# Mutating a nanobody against a HicB antitoxin

The target is a type II toxin-antitoxin system HicB family antitoxin from Gallionellaceae.

Target sequence: MKTYDYAFRFTKEGDGWVITCRDLAEAISQAEAGEDRIEIAEGCLQAALESRIRDNEPLPIASKQRRGEVIISPPAATAAKGALYDAMREAGISKVELARKLGIDEKEVRRMLDAGHGTKLPRIAEAVEALGRHLHIALA

Starting nanobody, numbered sequentially: EVQLVESGGGLVQAGGSLRLSCAASGSLSSIDIMGWYRQAPGKQRVVVASILSTGSTYYSNSVKGRFTISRDNAKNTVYLQMNSLKPEDTAVYYCWLVTSDFGFYWGQGTQVTVSS

Structure prediction before any mutation:
Amino acid sequence: MKTYDYAFRFTKEGDGWVITCRDLAEAISQAEAGEDRIEIAEGCLQAALESRIRDNEPLPIASKQRRGEVIISPPAATAAKGALYDAMREAGISKVELARKLGIDEKEVRRMLDAGHGTKLPRIAEAVEALGRHLHIALA
Amino acid sequence: EVQLVESGGGLVQAGGSLRLSCAASGSLSSIDIMGWYRQAPGKQRVVVASILSTGSTYYSNSVKGRFTISRDNAKNTVYLQMNSLKPEDTAVYYCWLVTSDFGFYWGQGTQVTVSS
């Protein structure tokens, strides 16, 4: 079972923090004194996953949390889109092929994966099920 | 104590190439992430590229396709091959790294100047 939570590091620098993730080279940011470093890390993770989906790059399996790291979760919609994306990659199925399976236009499949488009969860779950997988929701 | 020694900066004409290198020495835990920032006059420092110990890389949009980051884990050294340089690439370039024990270190920087 794959999750889209990643362990992040907050390393002090001056009055602020450097924010990094061992699994995502692009997930680097900083928080100044008084800024909410967890919120910044969440945005950083969201941007990294969305960029990889857009650019057809792998979403890595998260490393186990080390002592001192903090588990960061992306928005639920981002995780759901990541799951669909991973299911397509595992199946070796293009957006065109998935559109055929679902009986819809390829443009609609592109929207499902598009960060700027608010696709409803049942639509994403239906697409995942068409690929022979299941979307599970858990409360941590 | 950890030291980062940068080299390879200089003056180059637009369209030219430079290769930056940065060697880390001293009492280091394993290095999880290495990378490069740059800072142009009057601007905030920005990430240029980073590389994980696994070899996975990131590039900012402004350098993607022109710059290549690499690392030699045995030498604790990170490189930045900069091709097709533009005047906009003019900045002080800083290497940085994050160790497995949450150390963050960065160097003194090396000037890169790209003339038109």

All binding effects here are estimated from computed structures, and none has been tested by experiment.

## Y58F and V98L

Binder Y58 rests against target A25 and E26, while V98 grazes target R9 and T20. What happens with Y58F and V98L?

The pair is predicted to weaken binding, so the starting design remains the baseline. No reliable pose emerges to show whether the missing hydroxyl or the larger leucine matters.

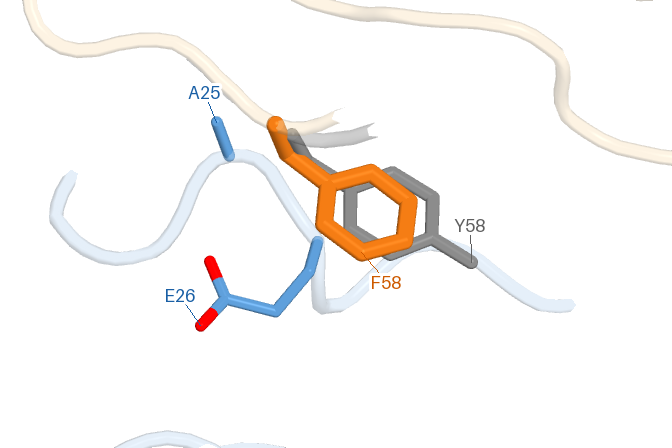
Y58F beside target A25 and E26, with the old side chain gray, the new one orange and target residues blue. The close-ups each come from a single predicted structure, whose polar contacts are dashed; some don't hold up in repeat predictions, and the text doesn't count them.

## L52I

Binder L52, in CDR2, lies along the target loop from R22 to A25. Does L52I, which only moves a branch point, make a difference?

Predicted binding is reduced, and the binder's placement is uncertain. Branching nearer the backbone may fit poorly in this particular design.

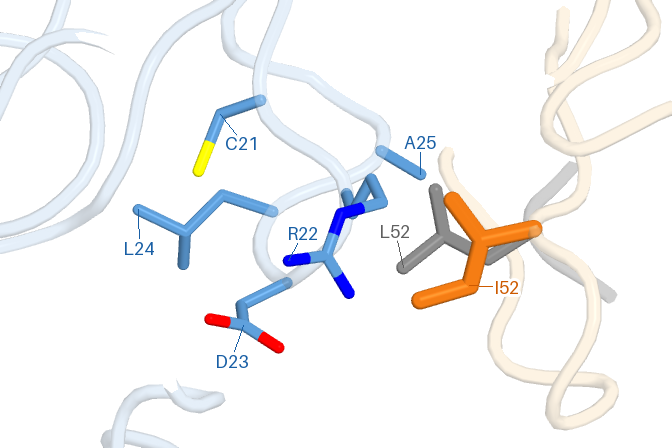
L52I beside target C21 to A25.

## S50T and T99N

Binder S50 hydrogen-bonds to the target's A25 backbone, and T99 makes a backbone hydrogen bond with target R9. What follows from S50T and T99N?

Predicted binding is greatly improved, and both mutations enter the baseline. T50 trades the hydrogen bond for packing against A25, N99 keeps the backbone bond, and binder D32 now nestles against R9. Threonine's extra methyl may improve the fit, but neither mutation can be credited alone.

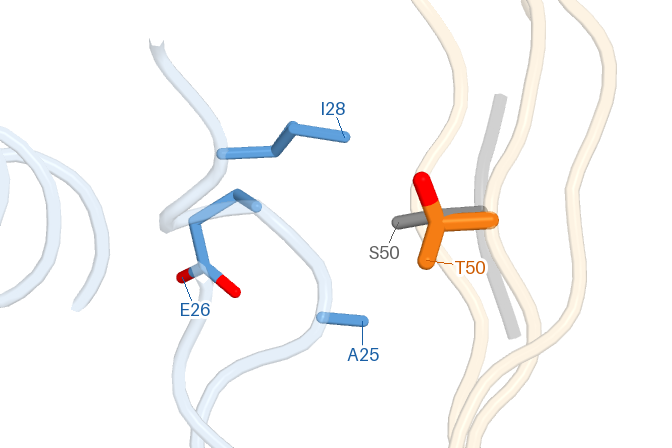
S50T beside target A25, E26 and I28.

## S56A and Y58H

Binder S56 skims target A25 and R52, and Y58 leans on target A25 and E26. How do S56A and Y58H fare?

They are predicted to impair binding. A56 brushes only A25, while H58 keeps the tyrosine's partners. The smaller ring may cover them less well, although losing the serine hydroxyl could also matter.

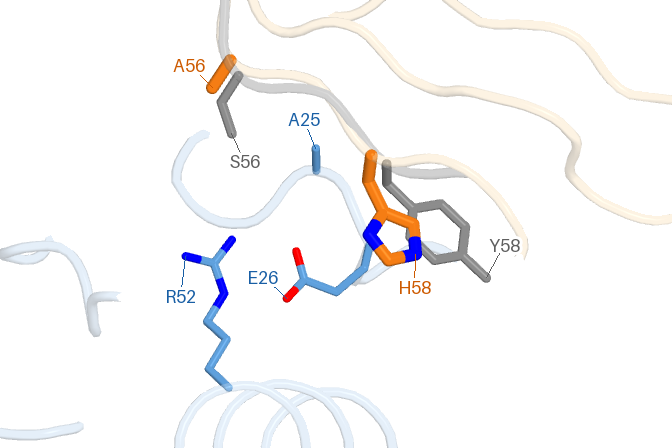
Y58H and S56A beside target A25, E26 and R52.

## D32Y and V98W

Binder D32, in CDR1, forms salt bridges with target R9 and R66 and lies against R22. Binder V98 only grazes the target. What do the aromatics of D32Y and V98W bring?

Predicted binding is sharply reduced. The binder docks differently, with W98 hydrogen-bonding to target S29 and touching G43, C44 and A47, while Y32 finds no lasting partner. The new contacts apparently cannot make up for the lost arrangement.

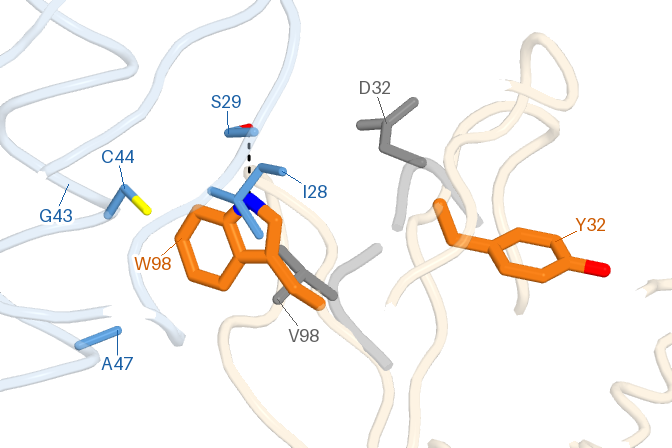
V98W and D32Y with target I28, S29, G43, C44 and A47, the old binder overlaid on the variant's pose.

## L52Y and F102L

Binder L52 lines target R22 to A25, and F102, in CDR3, sits against target R9, G68 and E69. What if L52Y adds a ring while F102L removes one?

This is predicted to weaken binding greatly. Without a dependable pose, the contacts offer no explanation.

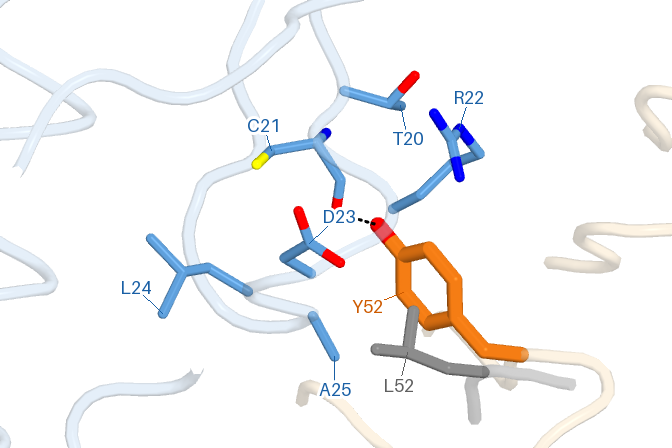
L52Y beside target T20 to A25.

## T50R and F104L

Binder T50 touches target A25, while F104 covers target strand residues T11, E13 and V18. Where do T50R and F104L lead?

Predicted binding falls steeply, and no clear docking emerges. Arginine may crowd a small site, or leucine may cover the strands less fully.

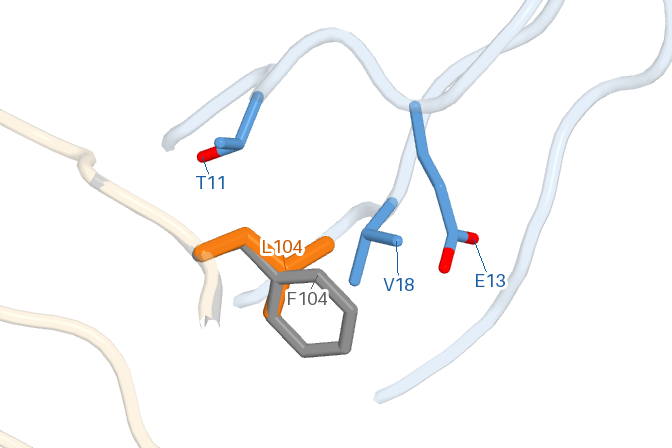
F104L beside target T11, E13 and V18, overlaid on the baseline pose.

## L52Y

With binder L52 still along target R22 to A25, what does L52Y do alone?

It is predicted to impair binding severely, so this mutation does harm even without F102L. The pose is unresolved, but tyrosine is plausibly too bulky for this loop.

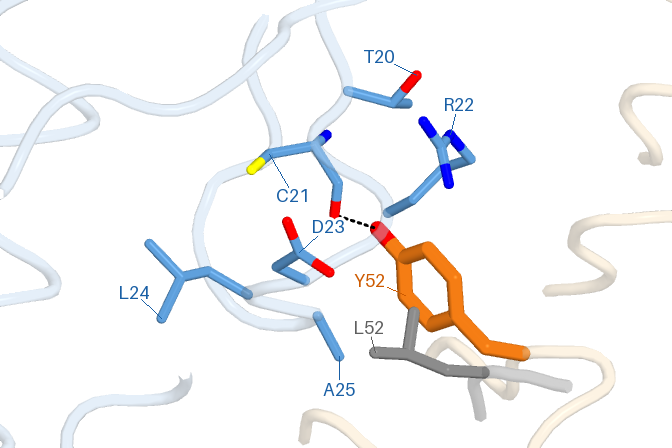
L52Y with the target stretch from T20 to A25.

## I33N and L52I

Binder I33 rests on target T20, next to the loop that binder L52 contacts. How does I33N combine with L52I?

The combination is predicted to strengthen binding and becomes the baseline. N33 hydrogen-bonds to the target's C21 backbone, I52 touches D23 and A25, and binder T50 switches from packing to a hydrogen bond with the A25 backbone. An amide plausibly suits this exposed main chain. L52I was unfavorable earlier, but positions 33, 50 and 99 now all differ, so its effect may depend on context or simply be outweighed.

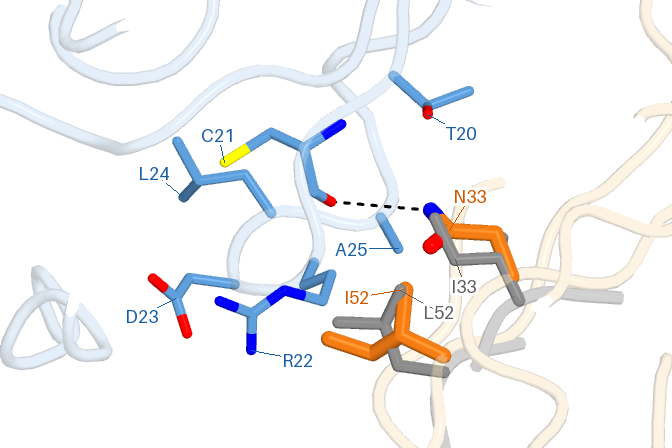
L52I and I33N beside target T20 to A25.

## D32Q and F102Q

Binder D32 pairs with target R9 and R66, and F102 meets target R9, G68 and E69. What comes of D32Q and F102Q?

Predicted binding is much reduced, with no trustworthy pose. Glutamine removes a charge at one site and a ring at the other, and this trial cannot separate the two.

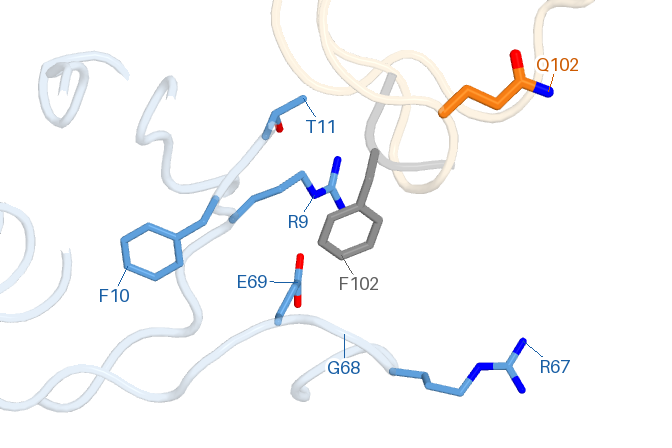
F102Q beside target R9 to T11 and R67 to E69, overlaid on the baseline pose.

## I52T

Binder I52 contacts target D23 and A25. What is the effect of I52T, which keeps the branch in a smaller, polar side chain?

The mutation is predicted to weaken binding markedly. T52 reaches only A25, binder T50 exchanges its hydrogen bond for packing, and F102 picks up target R67. Position 52 seems to need enough nonpolar surface to span the loop.

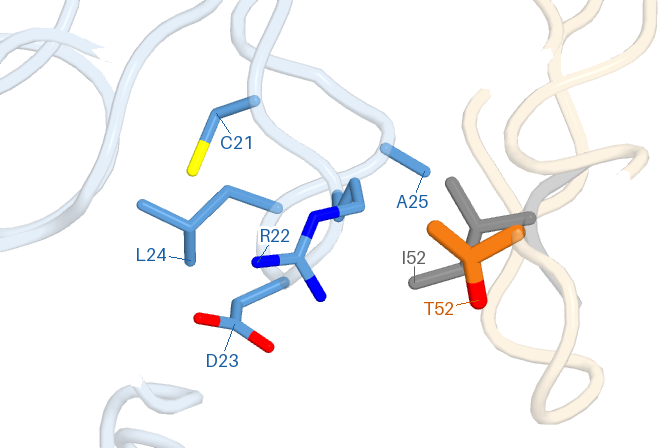
I52T beside target C21 to A25.

## I52P and F102Y

Binder I52 spans target D23 and A25, while F102 lies against target R9, G68 and E69. What about I52P with F102Y?

A large loss of binding is predicted, and the pose is uncertain. Proline may distort CDR2, though tyrosine's added hydroxyl could contribute.

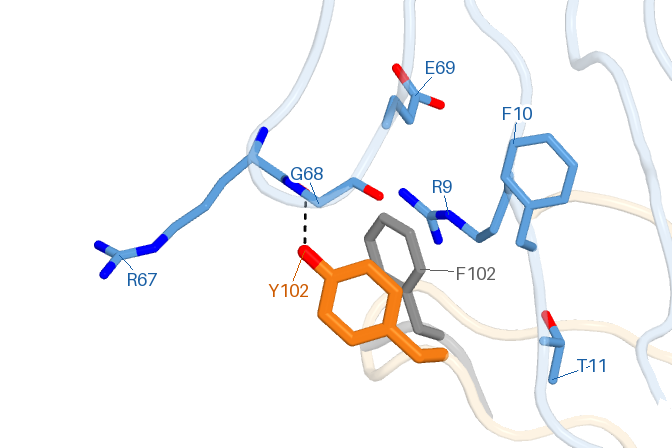
F102Y beside target R9 to T11 and R67 to E69.

## F102Q

The ring of binder F102 still meets target R9, G68 and E69. What happens with F102Q by itself?

Predicted binding is improved, and F102Q joins the baseline. Q102 merely brushes target T11, but binder Y37, T50 and V98 gain packing against target I28, A25 and T20, respectively. Target R9 loses its salt bridge to D32 and its backbone bond with N99, and binder F104 leaves E13.

Removing the ring may let the binder settle better elsewhere. This result also implicates D32Q in the earlier loss with both glutamines.

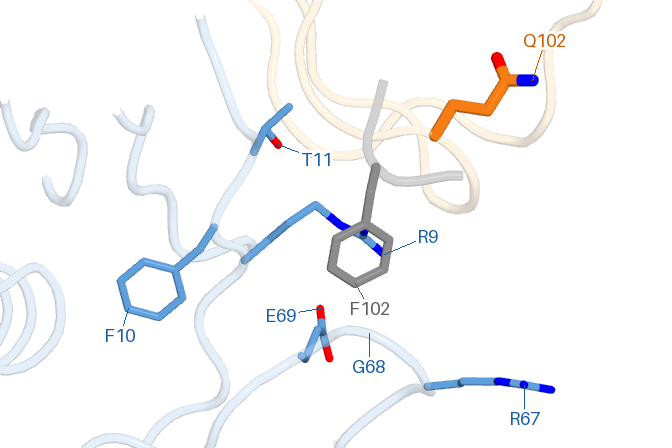
F102Q beside target R9 to T11 and R67 to E69.

## D32G and Y58N

Binder D32 now pairs with target R66 and touches R22, while Y58 covers target A25 and E26. How does the design respond to D32G and Y58N?

They are predicted to impair binding heavily, leaving no well-defined pose. Losing the charge, the ring or both could be responsible.

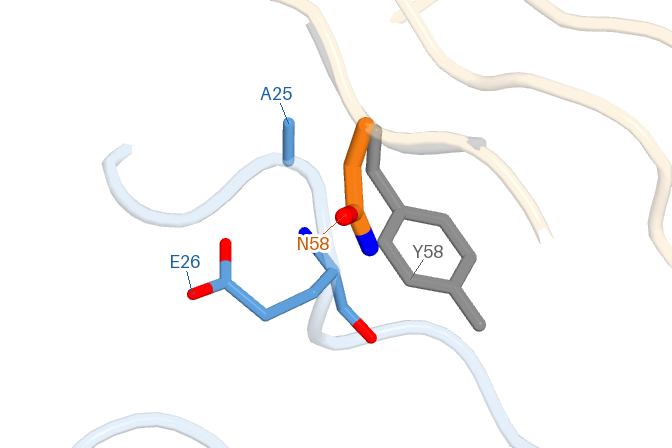
Y58N beside target A25 and E26, overlaid on the baseline pose.

## N33T and D101N

Binder N33 hydrogen-bonds to the target's C21 backbone, and D101 makes glancing contact with target R9. What do N33T and D101N change?

Predicted binding is greatly reduced. T33 only skims C21 and R22, and N101 has no stable partner. The packing gained with F102Q disappears, although binder T50 and I52 pick up target I28 and R22, respectively. Binder D32 also nears the like-charged target E69. That repulsion and the missing hydrogen bond are plausible causes, but neither mutation is isolated.

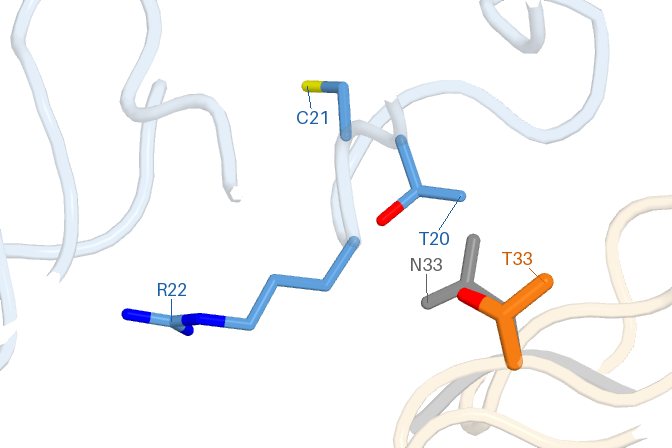
N33T beside target T20, C21 and R22.

## Q102Y and G103S

Binder Q102 lightly touches target T11, and G103 grazes target R9 and T11. What results from Q102Y and G103S?

The pair is predicted to weaken binding substantially. Y102 lies against target R9, R67 and G68 and forms backbone hydrogen bonds with T11 and R67, while S103 skims T11. Binder D32 regains R9 and F104 regains E13, but Y37, T50 and V98 lose their packing. A ring here may draw the binder away from more useful contacts, though replacing the flexible glycine could also be costly.

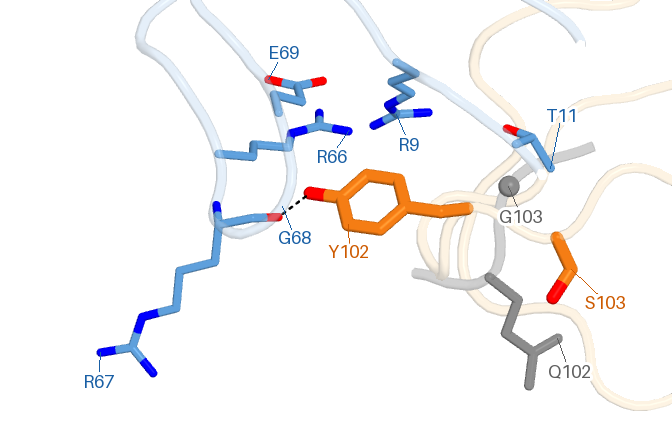
Q102Y and G103S beside target R9, T11 and R66 to E69.

## The resulting design and what the target wants

The best design carries I33N, S50T, L52I, T99N and F102Q, and its predicted binding is greatly improved over the start, with a confidently modelled interface.

Final sequence: EVQLVESGGGLVQAGGSLRLSCAASGSLSSIDNMGWYRQAPGKQRVVVATIISTGSTYYSNSVKGRFTISRDNAKNTVYLQMNSLKPEDTAVYYCWLVNSDQGFYWGQGTQVTVSS

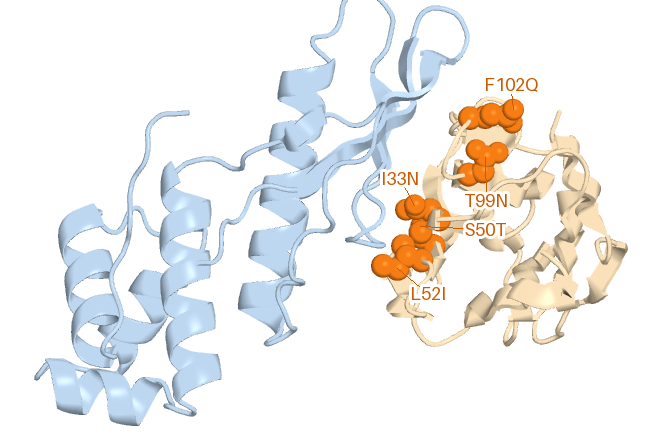
The final complex, with the target pale blue, the binder pale orange and the mutated side chains as orange spheres.

Along the target's C21 to E26 loop, the predictions favor a close fit: binder N33 to bond with the backbone, a compact T50, a medium aliphatic residue such as I52, and the ring of Y58. They also favor an acidic D32 facing target R66 and a lightly engaged glutamine over phenylalanine at binder position 102.

On the target strands, binder Y37, V47 and W96 gather around I28, V98 meets T20, and F104 covers T11 and V18. Binder R45 and W106 supply polar partners for target E13, and S100 makes a backbone bond with target R9. Most of these binder positions are never varied, so their roles rest on the modelled structure alone.

The predictions disfavor tyrosine or threonine at binder position 52. Less conclusively, since the mutations come in pairs, they argue against replacing D32, N33, Y58 or F104, enlarging T50 or V98, or placing proline at 52. They also caution against judging a residue by its own contacts, because a local gain can come with lost packing elsewhere.